Biochemist: The target is a MarR-type helix-turn-helix protein from Gammaproteobacteria, possibly just one domain of it. Its sequence is: MSELNVVGLVKAVQQFERNVSTALMYSGLRIPQFRLLDSLDEIGEATVTEMSKRLGITRASASVMINELIRSGLLVVNENESDRRSFQIHISEHGRSKLNVGRKDLSVLRKELSSSLPDEMVEALNEFAGYYQPKR

The starting design is an 80-residue minibinder: SEEEESYAEYMRRFLFASFFGEDDEEADAVLQYIVDNGMSAEEYMRQFFAEEGIDDEELLRELVEILEEELEKFRRRHGR

A model of the two together, with the target as the first chain:
Amino acid sequence: MSELNVVGLVKAVQQFERNVSTALMYSGLRIPQFRLLDSLDEIGEATVTEMSKRLGITRASASVMINELIRSGLLVVNENESDRRSFQIHISEHGRSKLNVGRKDLSVLRKELSSSLPDEMVEALNEFAGYYQPKR
Amino acid sequence: SEEEESYAEYMRRFLFASFFGEDDEEADAVLQYIVDNGMSAEEYMRQFFAEEGIDDEELLRELVEILEEELEKFRRRHGR
Repeated sequence: MSELNVVGLVKAVQQFERNVSTALMYSGLRIPQFRLLDSLDEIGEATVTEMSKRLGITRASASVMINELIRSGLLVVNENESDRRSFQIHISEHGRSKLNVGRKDLSVLRKELSSSLPDEMVEALNEFAGYYQPKR
Repeated sequence: SEEEESYAEYMRRFLFASFFGEDDEEADAVLQYIVDNGMSAEEYMRQFFAEEGIDDEELLRELVEILEEELEKFRRRHGR
């Protein structure tokens, strides 16, 4: 009976993250920035607090990253008319362009892995990834 | 007619909301904490950045300026 190699899995995940980071180099996005843009594009708009919760990071960390992305022209901020302290964040056209490059970069990596791994392993990895998703 | 808010003023309001509270109750709790502990805006911000692991002196100084303005407004609302 095989037991899970926990330390080996940690090392493999770390190498995989480096591979993803390398793949994203053409977009110019760091992994957390890609995750933010990808998530925001799916929901359309969000507050800083909503983004921090969705990404599983502190509001301070989200605020720093969002401010960086706004200054880079990748995000746009709009005030809520009914609450002047409430701001909604949207992806800009430039941000969407960068996101689409990053999605293409990752699709190349996805195709390479899918073609080089046994189907049963791909299915197991997808199931494993779903098992360890943060709660909504 | 009222004065039009500049983009810089708009972004300062966004920065305050994003770091210190997206509603009045949350923001007032932060401001009240600072007042209750006799801290300067800079003392608070340096402690906050250290705790969060943020190393950005330009952002720090910008937030200190914003926080100083908001503390002044807070003191006026609460009777000086």

Where does it sit?

Structural biologist: Its first helix lies across a site made of target helices, including the stretch from R59 to R71, strands bearing V77, E79 and F87, and a loop with R84 and R85. Every structure and binding effect here is a computer prediction, not a measurement.

Biochemist: Each step edits the incumbent, the best design so far. What does R13→K/A27→D do?

Structural biologist: Predicted affinity decreases sharply. In helix 1, binder R13 forms a salt bridge with target E79, hydrogen-bonds to the R84 backbone and rests on F87. Lysine keeps only the F87 contact, so positive charge alone seems insufficient. In helix 2, aspartate loses alanine's contact with target R85, so either replacement may contribute.

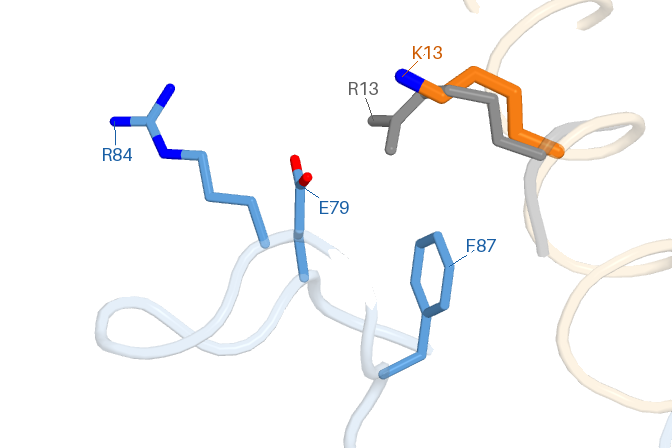
R13→K beside target E79, R84 and F87, with the old side chain gray, the new one orange and target residues blue. Each close-up shows one of several predicted models, with close polar atoms joined by dashes; the text counts only contacts that most of the models share.

Biochemist: And R13→I/F20→Y?

Structural biologist: This is a much poorer predicted binder, with no reliable placement on the target. Isoleucine cannot make arginine's polar bonds, and binder F20 only grazes target R59 to begin with. That suggests position 13 is responsible, without proving it.

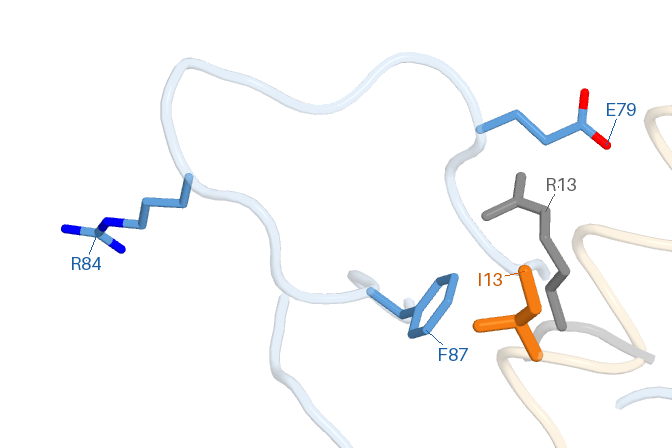
R13→I with target E79, R84 and F87.

Biochemist: What about A8→E/M11→Y?

Structural biologist: The modelled interaction gets stronger, and this becomes the incumbent. Both lie in helix 1, where position 8 makes no lasting contact either way. Methionine 11 rests on target I70; tyrosine keeps that, reaches R71 and hydrogen-bonds to N67. A ring with a hydroxyl plausibly suits this partly greasy, partly polar patch, though the pair shares the credit.

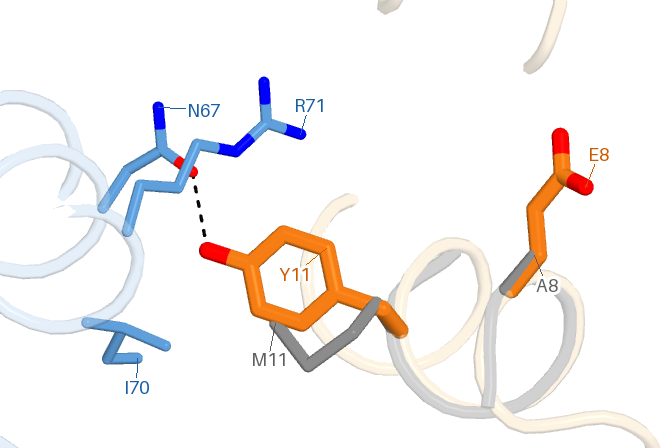
M11→Y/A8→E with target N67, I70 and R71.

Biochemist: How does Y10→R/E62→M fare?

Structural biologist: It is expected to be a weaker binder. In helix 1, Y10 hydrogen-bonds to the backbone of target V77 and E79 and lies against E79 and F87, whereas arginine only brushes those last two. In helix 4, methionine gives up the salt bridge to target R71, although binder E58 takes it over.

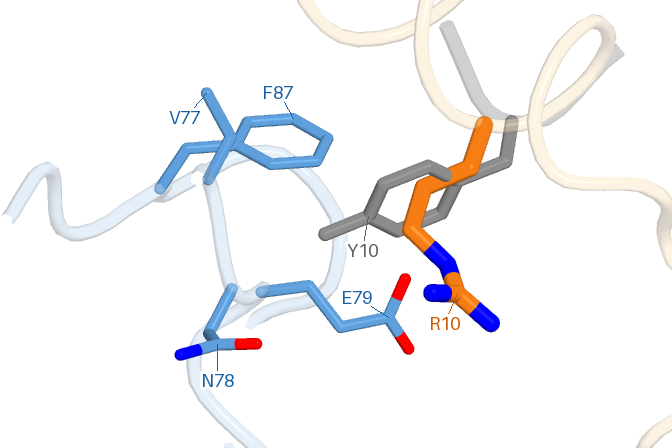
Y10→R with target V77, N78, E79 and F87.

Biochemist: Then Y11→F/F14→N?

Structural biologist: Predicted affinity decreases steeply, and the binder's position becomes uncertain. In the incumbent, helix 1 sets F14 among target V48, I70, V77, F87 and I89, a hydrophobic patch that small, polar asparagine probably cannot satisfy. Phenylalanine 11 also lacks the hydroxyl for target N67, and the effects cannot be separated.

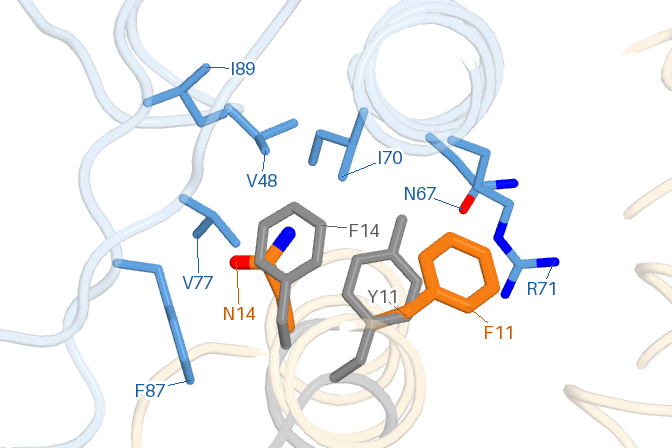
F14→N/Y11→F laid onto the earlier design's pose, with target V48, N67, I70, R71, V77, F87 and I89.

Biochemist: What happens with E22→K/D23→E?

Structural biologist: The modelled interaction gets weaker. In the loop after helix 1, E22 hydrogen-bonds to target T49, while lysine lies against R85 and S86 instead. The new E23 gains a salt bridge with target R85, but apparently that does not offset losing the T49 bond or bringing a positive charge near arginine.

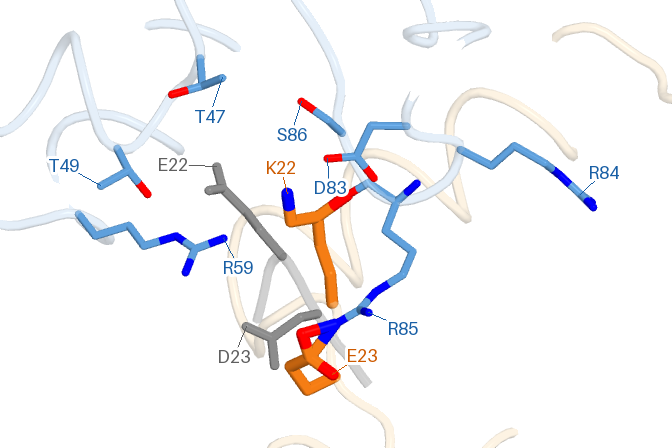
E22→K/D23→E with target T47, T49, R59, D83, R84, R85 and S86.

Biochemist: And S18→A?

Structural biologist: That is a better predicted binder and the new incumbent. This helix 1 residue keeps its backbone hydrogen bonds to target R59 and S63 and loses serine's additional bond to S63. The contacts don't explain the gain. Alanine may steady the helix, or cost less to bury than a hydroxyl.

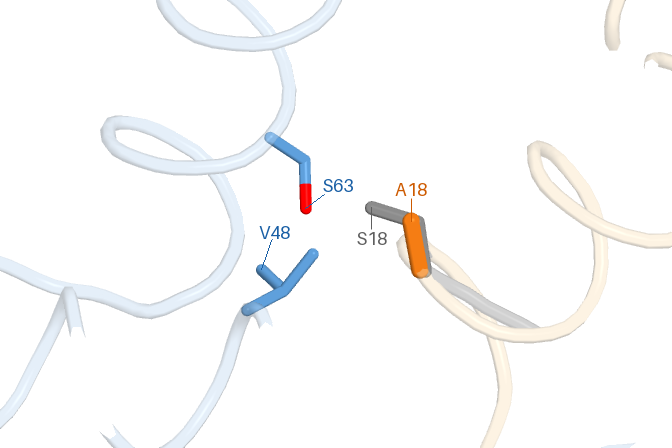
S18→A with target V48 and S63.

Biochemist: What comes of E2→L/F19→M?

Structural biologist: The modelled interaction gets much weaker. Position 2, in the opening loop, stays clear of the target. In helix 1, F19 covers target S63 and V64, but methionine shifts to A60. A flexible chain may cover that surface less well than a flat ring.

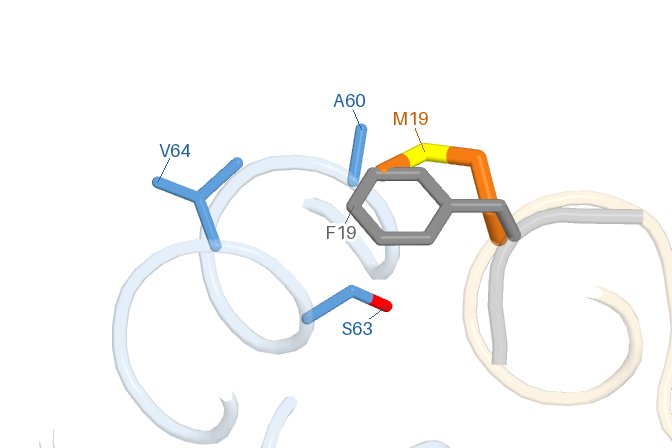
F19→M with target A60, S63 and V64.

Biochemist: R77→K?

Structural biologist: Predicted affinity is essentially unchanged, so the incumbent stays. This helix 4 position keeps its charge and has no lasting target contact with either side chain.

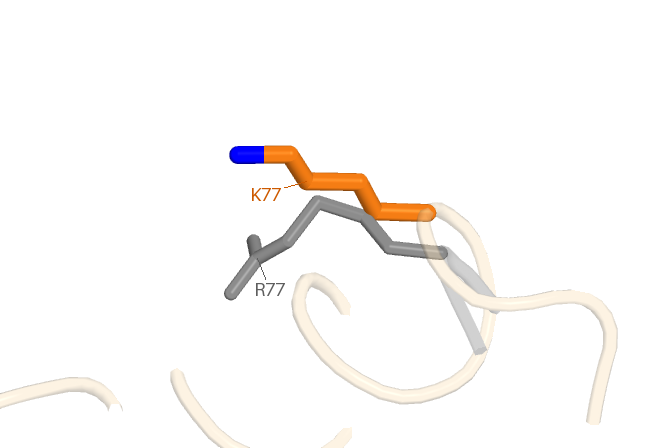
R77→K, with no target residue close enough to draw.

Biochemist: How about E3→P?

Structural biologist: The modelled interaction stays about the same, and proline is not kept. Neither residue engages the target, and the opening loop probably tolerates proline better than a helix would.

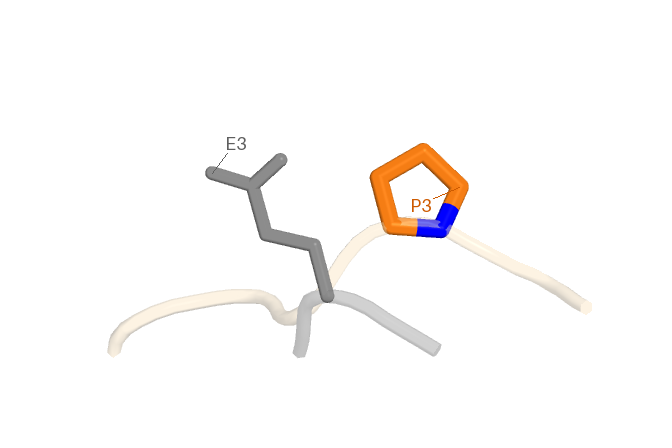
E3→P, with no target residue near enough to show.

Biochemist: What of Y10→R/E69→R?

Structural biologist: It is a poorer predicted binder. Arginine 10 again loses tyrosine's backbone bonds and merely skims target V77, N78, E79 and F87. Binder position 69, in helix 4, is off the interface before and after, making position 10 the likelier cause.

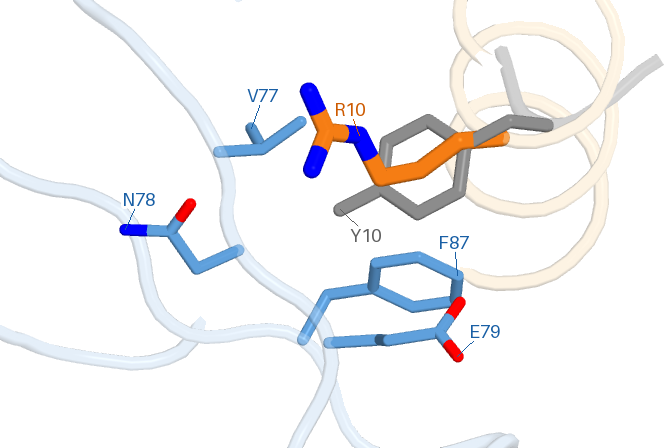
Y10→R beside target V77, N78, E79 and F87.

Biochemist: And R80→L?

Structural biologist: Expected binding is much the same, leaving the incumbent in place. The binder's last residue holds no contact with the target, whether charged or hydrophobic.

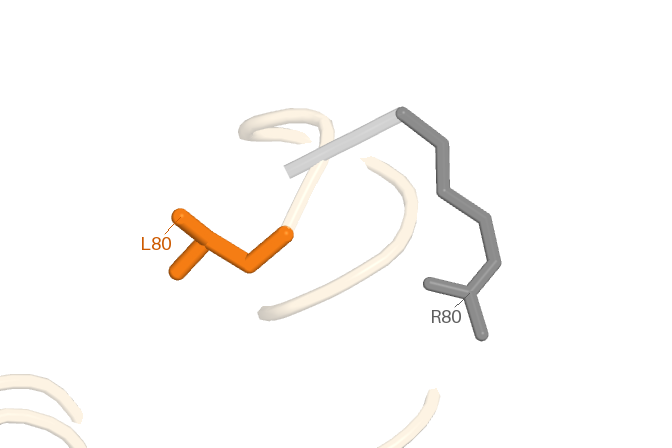
R80→L with the old binder laid onto the new pose and no target residue close enough to draw.

Biochemist: What does L59→F do?

Structural biologist: Predicted affinity decreases. Binder L59, in helix 4, only grazes target V64 and N67, and phenylalanine settles against both. The added contact doesn't explain the loss; perhaps the larger ring crowds its neighbours.

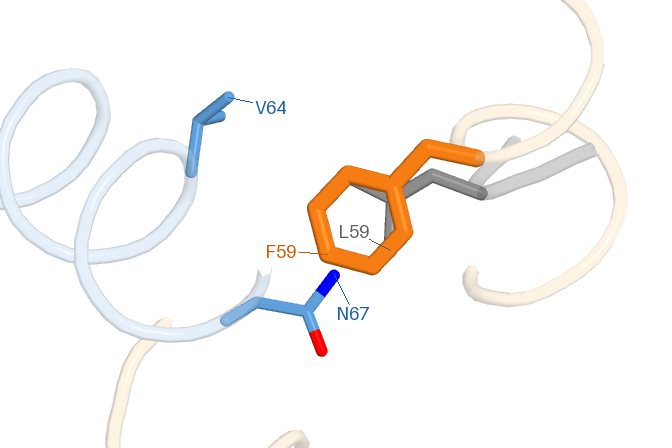
L59→F with target V64 and N67.

Biochemist: Next, Y10→R/H78→N?

Structural biologist: The result is expected to be a weaker binder. Arginine 10 trades tyrosine's hydrogen bonds and snug fit for glancing contact, while binder position 78, in helix 4, stays off the target. Elsewhere, binder E52 loses its bond to target T58, and binder E58 gains a salt bridge with target R71.

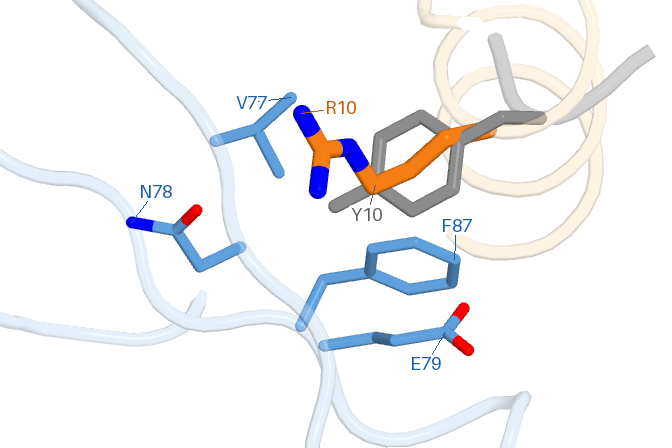
Y10→R near target V77, N78, E79 and F87.

Biochemist: And F19→M/Y33→R?

Structural biologist: The modelled interaction gets weaker. Methionine 19 touches target A60 and S63 but leaves V64, and binder E22 loses its bond to the target V48 backbone. Position 33, in helix 2, has no lasting target contact in either form.

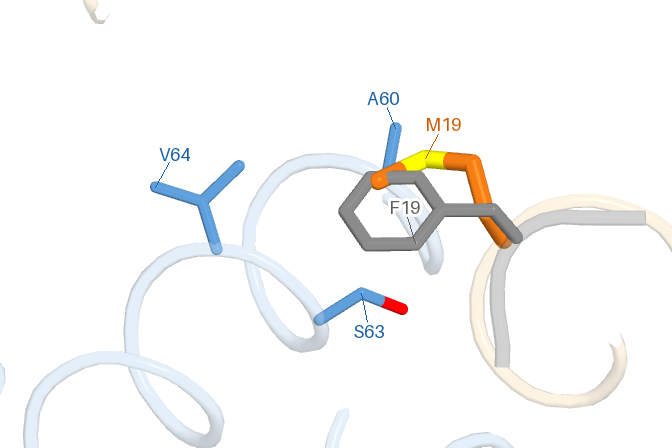
F19→M beside target A60, S63 and V64.

Biochemist: What about F19→M/M39→L?

Structural biologist: Predicted affinity decreases greatly. Methionine 19 abandons target S63 and V64 for A60, while loop position 39 stays away from the target. Every variant with methionine 19 loses its V64 contact and fares worse, which implicates that replacement, though it never appears alone.

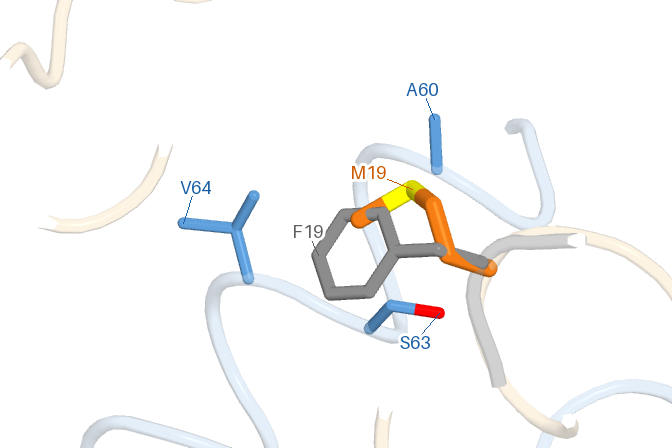
F19→M near target A60, S63 and V64.

Biochemist: Then K73→E/H78→N?

Structural biologist: Predicted affinity holds level, and the incumbent remains. Neither helix 4 position engages the target before or after. This suggests that the earlier loss with H78→N comes from its partner, Y10→R.

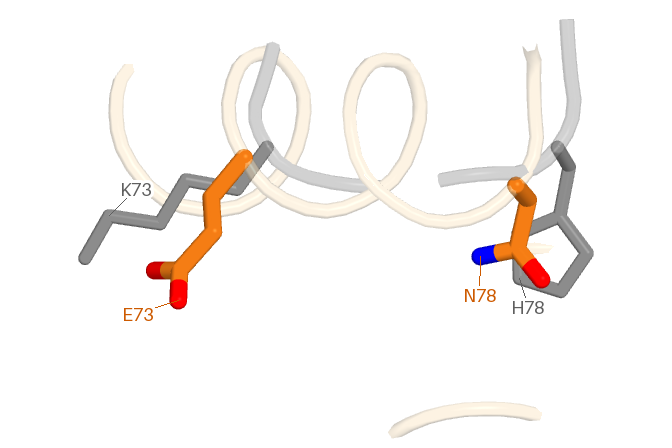
K73→E/H78→N, with no target residue close enough to draw.

Biochemist: How does Y10→R/F48→Y turn out?

Structural biologist: It is a poorer predicted binder. Arginine 10 retains only the contact with target F87. In helix 3, binder position 48 rests on target A60 with either ring, though nearby E52 loses its bond to target T58. Arginine 10 accompanies a loss with every partner, so tyrosine's fit along the strand probably matters more than a positive charge near target E79.

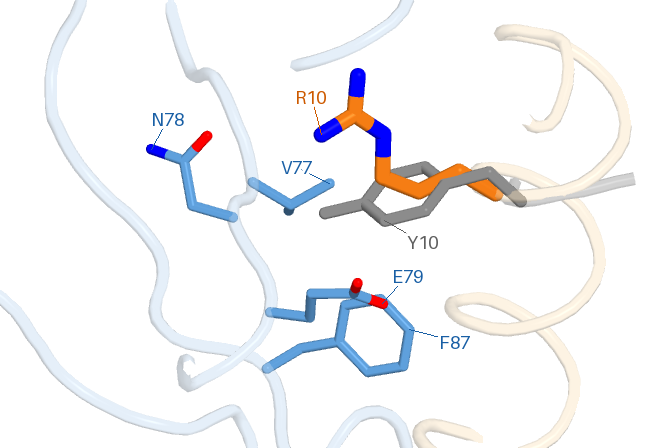
Y10→R alongside target V77, N78, E79 and F87.

Biochemist: Which design is best overall?

Structural biologist: The one carrying A8→E/M11→Y/S18→A. It is a far better predicted binder than the start, with a confidently modelled interface: SEEEESYEEYYRRFLFAAFFGEDDEEADAVLQYIVDNGMSAEEYMRQFFAEEGIDDEELLRELVEILEEELEKFRRRHGR

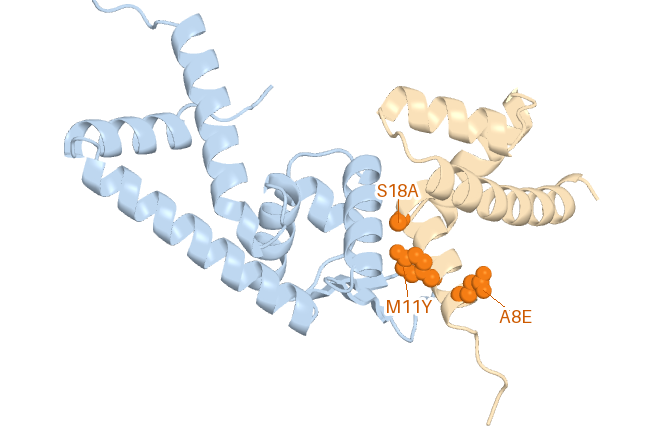
The final complex, with the target pale blue, the binder pale orange and side chains that differ from the start as orange spheres.

Biochemist: So what does this target want from a binder?

Structural biologist: The predictions favor an aromatic face on helix 1. Binder F14 fills the hydrophobic patch around target V48, I70 and F87, and F19 covers S63 and V64. Tyrosines suit the edges, where a ring can both pack and hydrogen-bond: binder Y10 to the backbone of target V77 and E79, and Y11 to target N67. Position 13 appears to need arginine to link target E79 and R84, and position 18 does better with alanine than serine.

Acidic side chains surround this core. Binder E22 bonds to target T49, while D24, E26 and E62 pair with target R85, R59 and R71 respectively, though none is tested alone.

The predictions argue against phenylalanine at binder position 59 and, from paired replacements, against arginine at 10, lysine or isoleucine at 13, asparagine at 14, methionine at 19 and lysine at 22. Changes confined to the binder's ends, away from the target, make little predicted difference.